Student: The target is a DUF2624 family protein from Bacillaceae, or possibly one domain of it: MNAIMQQLINQKVNSLTPQDLLDLASQHQIQLNQQQAEKVVSIIKSEKIDVANQDQIHHVLNRLQNEIDEHVSNVINQLLQQFSHYLS

The starting minibinder is: SEEERREVEEFLRKAKKYLIREAEKEMGPESQAIFLAYMMMIDAIDEFFEKAEGVSLEEFFELIDDFLGRVIFYLILLPFAKKYEREKRNN

The predicted pose of the binder on its target:
Amino acid sequence: MNAIMQQLINQKVNSLTPQDLLDLASQHQIQLNQQQAEKVVSIIKSEKIDVANQDQIHHVLNRLQNEIDEHVSNVINQLLQQFSHYLS
Amino acid sequence: SEEERREVEEFLRKAKKYLIREAEKEMGPESQAIFLAYMMMIDAIDEFFEKAEGVSLEEFFELIDDFLGRVIFYLILLPFAKKYEREKRNN
Repeated sequence: MNAIMQQLINQKVNSLTPQDLLDLASQHQIQLNQQQAEKVVSIIKSEKIDVANQDQIHHVLNRLQNEIDEHVSNVINQLLQQFSHYLS
Repeated sequence: SEEERREVEEFLRKAKKYLIREAEKEMGPESQAIFLAYMMMIDAIDEFFEKAEGVSLEEFFELIDDFLGRVIFYLILLPFAKKYEREKRNN
């Protein structure tokens, strides 16, 4: 990974807010609630993320998978419905 | 700088090749949500290159900022897609 991309990604991910996630979900017509957005950001910001650190990234992704349990199926089902053309 | 622009473009071309290979691993009916997440990232890269054609250096890095927000959102969805597919198999 080159240095400029590492810097840009790190800056973006470490500055993410719950409102940013809600805005992005709305742009994709996904119903994401405030509690879900806050928990996602809390997990991401529990560590200062460096995307070159693969062990850290895997740890954060595992926490997201395991700690955000409710409504996951609703989010994914909405994506599958809206973007079914990618599946053909 | 123009050198930084070229480095970013090269990274994104390599990233697209990587994402295509990862998406190919998930083409079965048991991983549709995971495949979708990868395809959305690939589509974002394609859209970025279309929008970035002929733009100024300033516009290029503004487009990168927007692009990164989208891709980070899709990366956050990936563990959700993995959990969804796992739970679907376990009933």

How does it sit?

Tutor: The binder's first helix lies against the target's N-terminus, and its second against the C-terminal stretch from L79 to L87. Its third runs across a largely hydrophobic surface, with salt bridges to the target's K12 and D69. All structures and outcomes here come from computation, not experiment.

Student: What does E to Y at position 4 do?

Tutor: The modelled interface improves, making this design the baseline. Both side chains touch the target's I4 from the first helix, but an aromatic ring probably suits that nonpolar partner better than a carboxylate does.

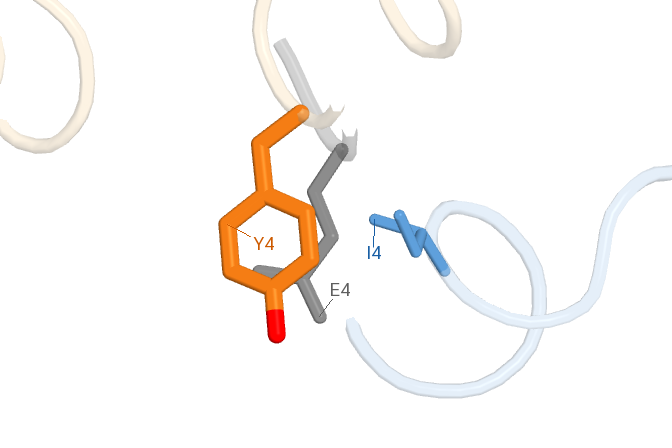
E to Y at position 4 beside the target's I4, with the old side chain gray, the new one orange and target residues blue. The close-ups each come from a single predicted structure, whose polar contacts are dashed; a bond that most other predictions lack is treated as absent in the text.

Student: And A to K at position 33?

Tutor: It deteriorates sharply, so the baseline stays. This second-helix alanine rests against the target's L80; with lysine, no reliable binding arrangement is predicted. A long, charged side chain seems a poor fit there.

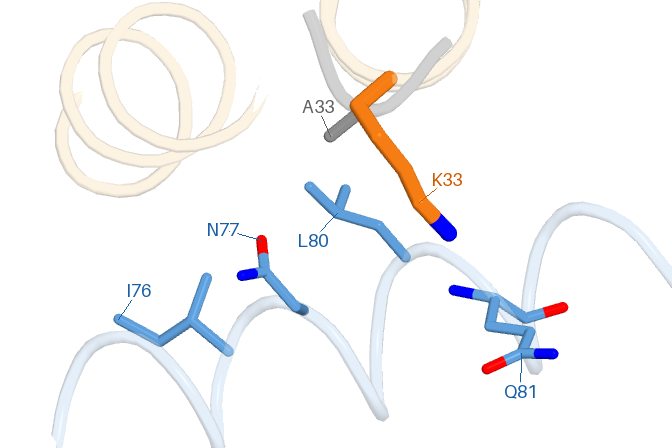
A to K at position 33, with the target's I76, N77 and L80.

Student: What about F to R at position 73?

Tutor: The modelled interface deteriorates severely, and the swap is dropped. From the third helix, phenylalanine meets the target's L24, A25 and H28. Arginine leaves the binder's placement uncertain, plausibly because it brings charge into a mostly nonpolar patch.

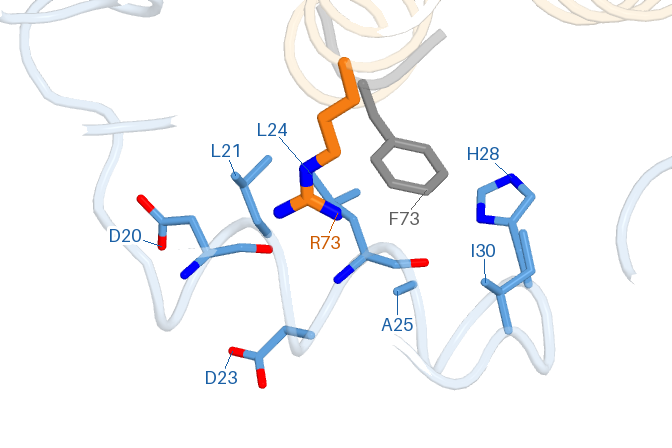
F to R at position 73, overlaid on the baseline's pose, with the target's L24, A25 and H28.

Student: How does L to I at position 75 fare?

Tutor: It improves the modelled interface and is kept. Either side chain only grazes the target's L61. Elsewhere on the third helix, F80 gains contact with the target's L64, and K83 a hydrogen bond to the backbone of the target's Q65, so the benefit may be indirect.

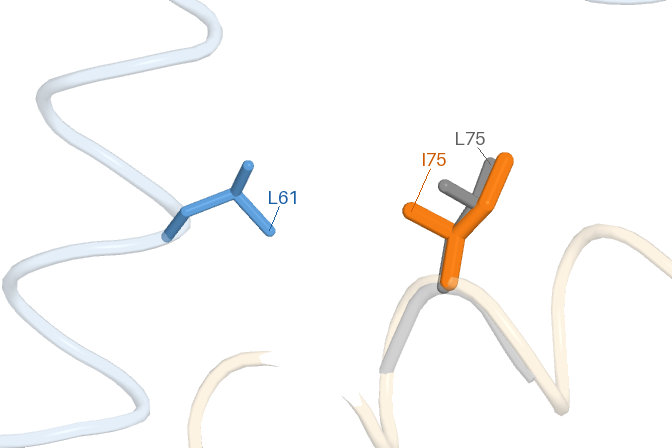
L to I at position 75, near the target's L61.

Student: A to L at position 37?

Tutor: The modelled interface improves, and leucine joins the baseline. Alanine makes no consistent contact, whereas leucine reaches the target's L79. The binder's L36, M39 and M40 also gain contact with the target's Y86, suggesting a better-seated second helix, though the binder's F80 leaves the target's L64.

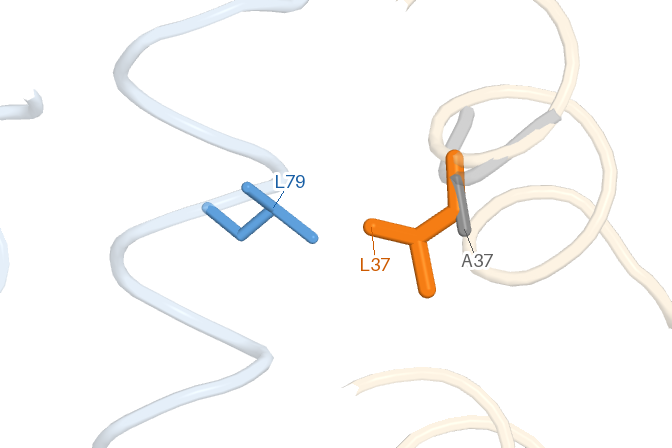
A to L at position 37, with the target's L79.

Student: Does F to Y at position 11 matter?

Tutor: The modelled interface is essentially unchanged, so phenylalanine stays. Both rings lie against the target's M1 and M5, and the hydroxyl adds no evident partner.

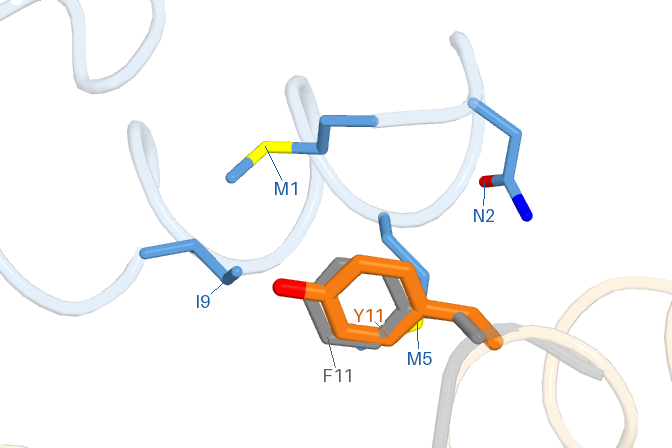
F to Y at position 11, with the target's M1 and M5.

Student: What happens with M to L at position 40?

Tutor: There is little change, and the baseline stands. Methionine touches the target's L79, F83 and Y86. Leucine gives up L79 but keeps the aromatic partners, which apparently suffices.

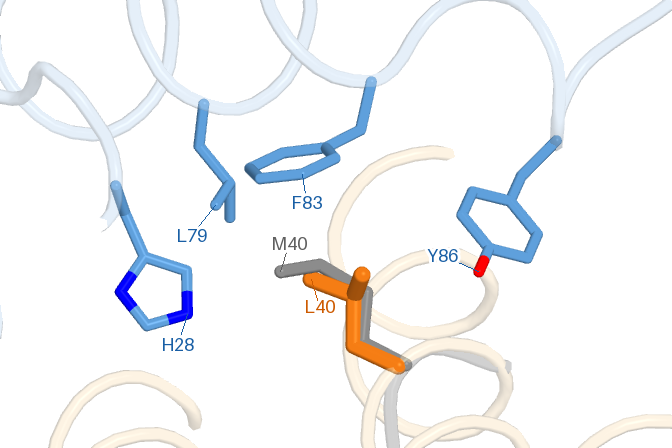
M to L at position 40, with the target's L79, F83 and Y86.

Student: And R to K at position 86?

Tutor: The modelled interface holds steady, and arginine remains. It only brushes the target's Q65, and lysine has no lasting contact, so little seems to be at stake.

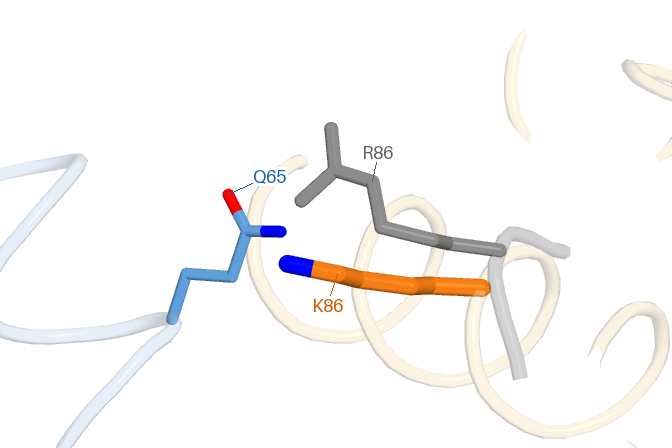
R to K at position 86, near the target's Q65.

Student: What about E to N at position 7?

Tutor: It makes no real difference and is not adopted. Both residues touch the target's I4 and hydrogen-bond to its N2. That bond involves backbone, which may explain why the charge is dispensable.

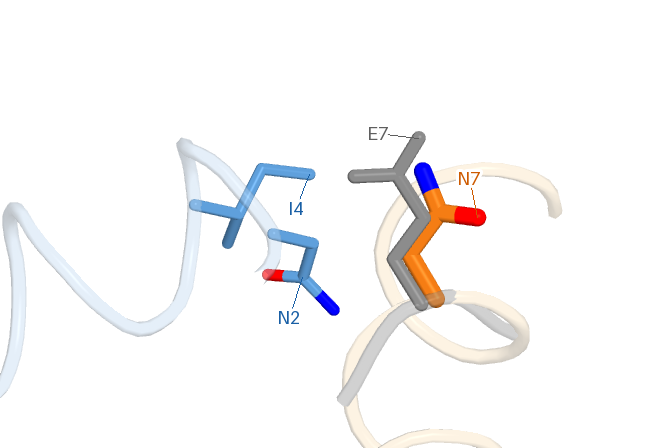
E to N at position 7, with the target's N2 and I4.

Student: M to I at position 39?

Tutor: The modelled interface deteriorates badly, so methionine stays. It lies against the target's Y86, while the isoleucine design has no dependable predicted placement. Branching near the backbone may fit worse than a flexible chain, but this contact alone doesn't explain so large a loss.

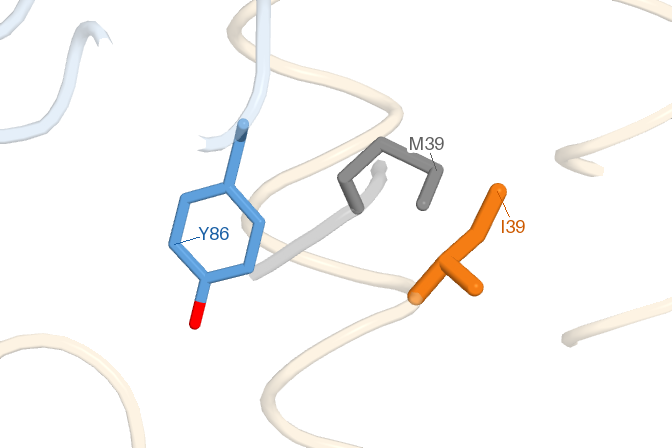
M to I at position 39, overlaid on the baseline's pose, with the target's Y86.

Student: What does Y to E at position 4 do?

Tutor: The modelled interface deteriorates, and tyrosine is retained. In the current baseline its ring reaches the target's I4 and L8, while glutamate meets only I4. This reversal supports the idea that the site prefers a broad, nonpolar surface.

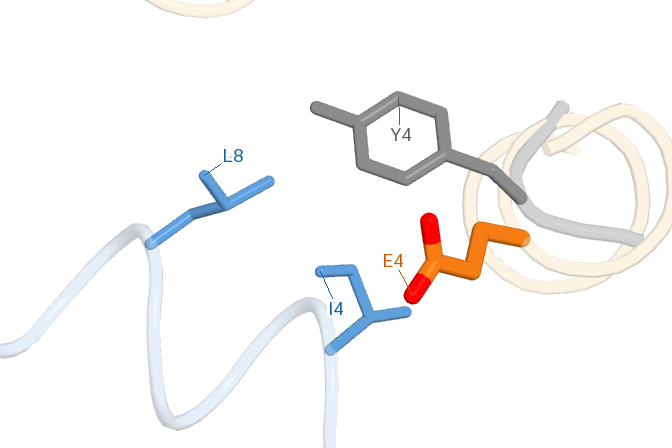
Y to E at position 4, with the target's I4 and L8.

Student: How about F to Y at position 80?

Tutor: The result is about level, leaving the baseline in place. Phenylalanine sits among the target's I68, V72 and I76, and tyrosine adds the target's V40 and V75. Extra contacts need not help; perhaps a hydroxyl in such nonpolar surroundings offsets them.

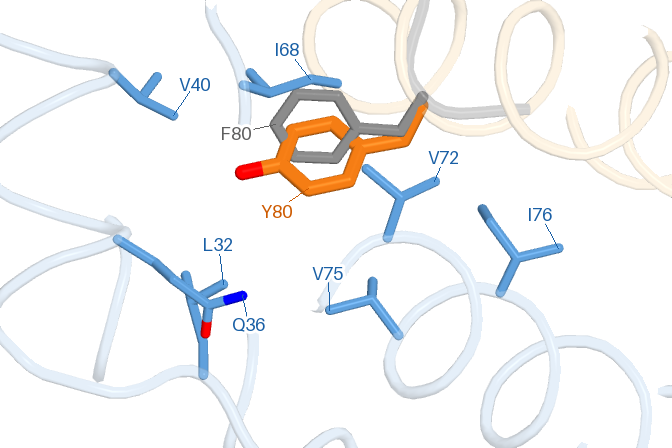
F to Y at position 80, among the target's V40, I68, V72, V75 and I76.

Student: And F to V at position 11?

Tutor: The modelled interface is much the same, so the swap is set aside. Valine keeps the target's M5 and trades its M1 for N2. A ring appears unnecessary here.

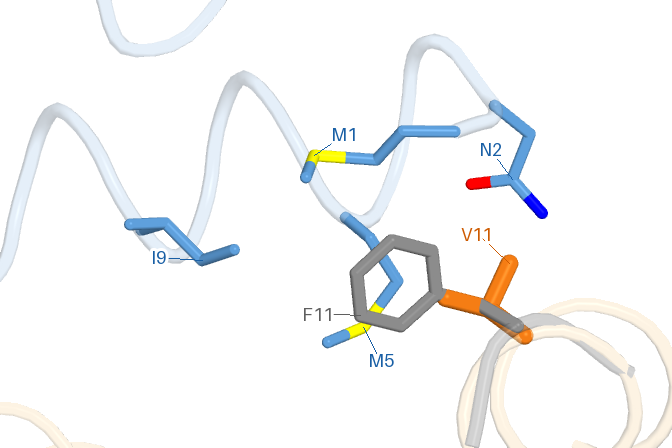
F to V at position 11, with the target's M1, N2 and M5.

Student: What comes of F to K at position 73?

Tutor: The modelled interface deteriorates steeply, and phenylalanine stays. As with arginine, no trustworthy arrangement emerges to replace the ring's contacts with the target's L24, A25 and H28. Losing the ring, adding positive charge, or both could be responsible.

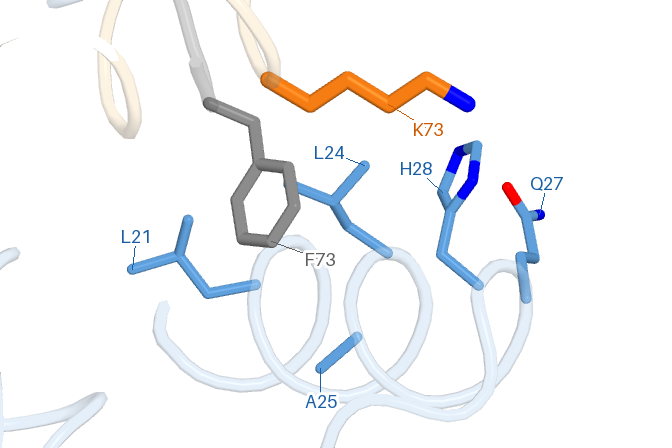
F to K at position 73, with the target's L24, A25 and H28.

Student: I to V at position 76?

Tutor: The modelled interface hardly moves, and isoleucine is kept. The shorter valine holds the target's V40 but loses its I44. The binder's F80 meanwhile picks up the target's L32, V40 and V75, possibly compensating.

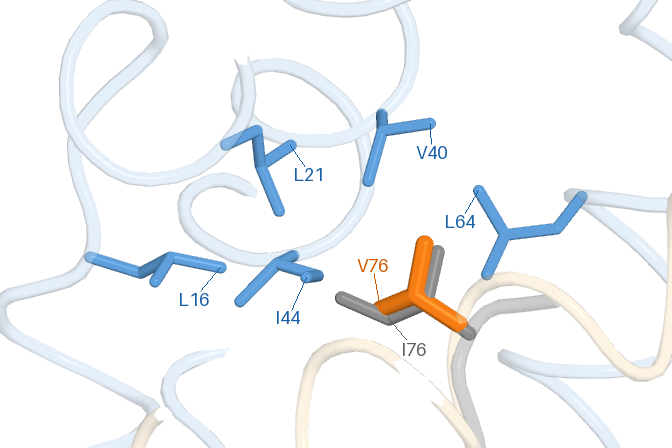
I to V at position 76, with the target's V40 and I44.

Student: What about A to Y at position 33?

Tutor: The modelled interface deteriorates, so alanine remains. Tyrosine keeps the target's L80, adds its I76 and hydrogen-bonds to its N77. However, the binder's Y84 loses its own contact with that I76 and its bond to N77, so the newcomer seems to displace an existing partner. Together with the lysine result, this suggests the position should stay small.

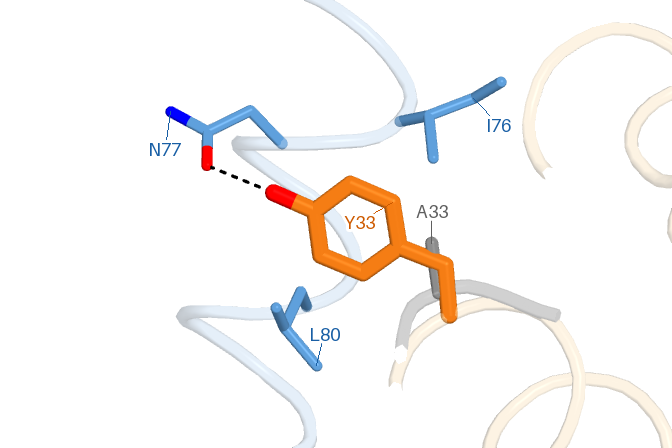
A to Y at position 33, with the target's I76, N77 and L80.

Student: How does L to I at position 36 fare?

Tutor: The modelled interface improves, and the swap enters the baseline. Isoleucine keeps leucine's contacts with the target's L79, L80, F83 and Y86 and also reaches L87. The two are the same size, so shape probably makes the difference.

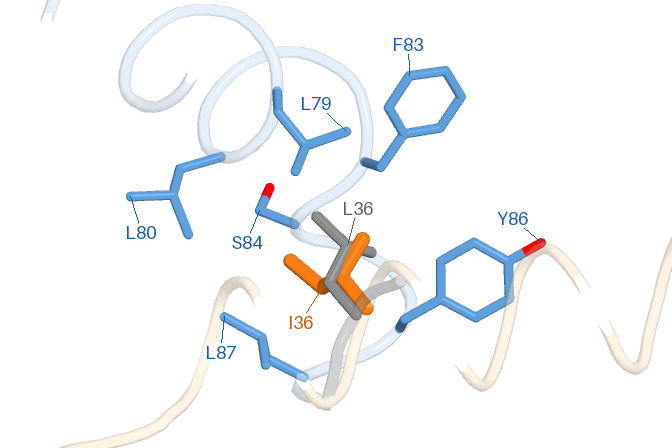
L to I at position 36, with the target's L79, L80, F83, Y86 and L87.

Student: And I to L at position 42?

Tutor: The modelled interface is effectively unaltered, so isoleucine stays. Neither side chain makes sustained contact with the target from this second-helix position.

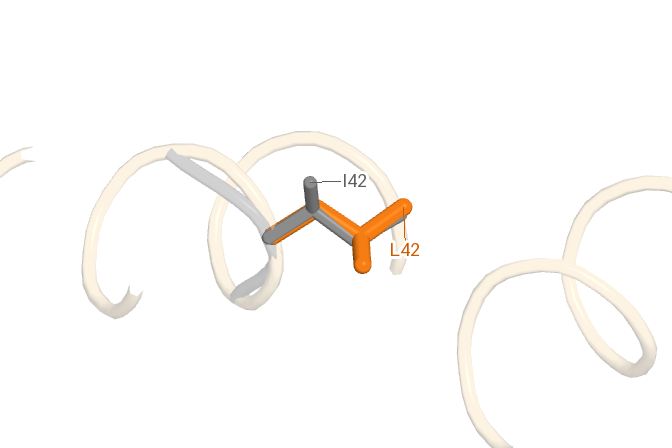
I to L at position 42, with no target residue close enough to draw.

Student: Which design is best overall?

Tutor: The one combining E to Y at position 4, L to I at position 75, A to L at position 37 and L to I at position 36. Its modelled interface improves greatly on the start and is predicted with confidence: SEEYRREVEEFLRKAKKYLIREAEKEMGPESQAIFILYMMMIDAIDEFFEKAEGVSLEEFFELIDDFLGRVIFYIILLPFAKKYEREKRNN

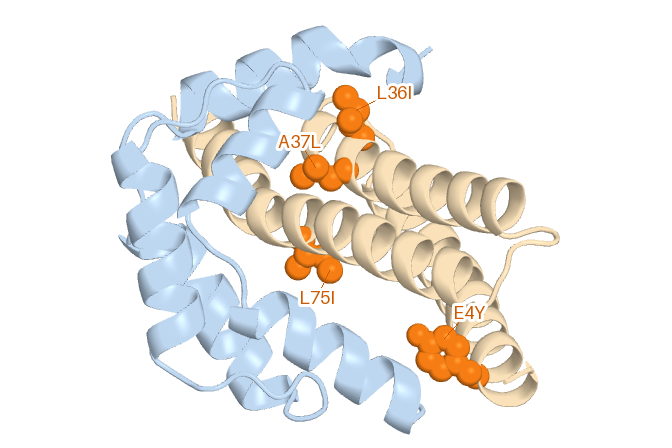
The final complex, with the target pale blue, the binder pale orange and side chains that differ from the start as orange spheres.

Student: So what does this target want from a binder?

Tutor: The predictions favor well-fitted hydrophobic side chains. Against the target's C-terminal stretch, that means isoleucine at binder position 36, leucine at 37, methionine at 39, methionine or leucine at 40, and a small alanine at 33. They also favor tyrosine at 4, facing the target's I4, and phenylalanine at 73, facing its L24, A25 and H28. Isoleucine at 75 seems to help indirectly, while binder positions 7, 11, 42, 76, 80 and 86 tolerate the alternatives tried.

The binder's D43, Y74 and Y84 hydrogen-bond to the target's Y86, H28 and N77 respectively, and the binder's D65 and K83 supply the salt bridges, though no swap tests these. The predictions argue against positive charge at 33 or 73, isoleucine at 39, glutamate at 4, and bulk at 33 that wins contacts at a neighbor's expense.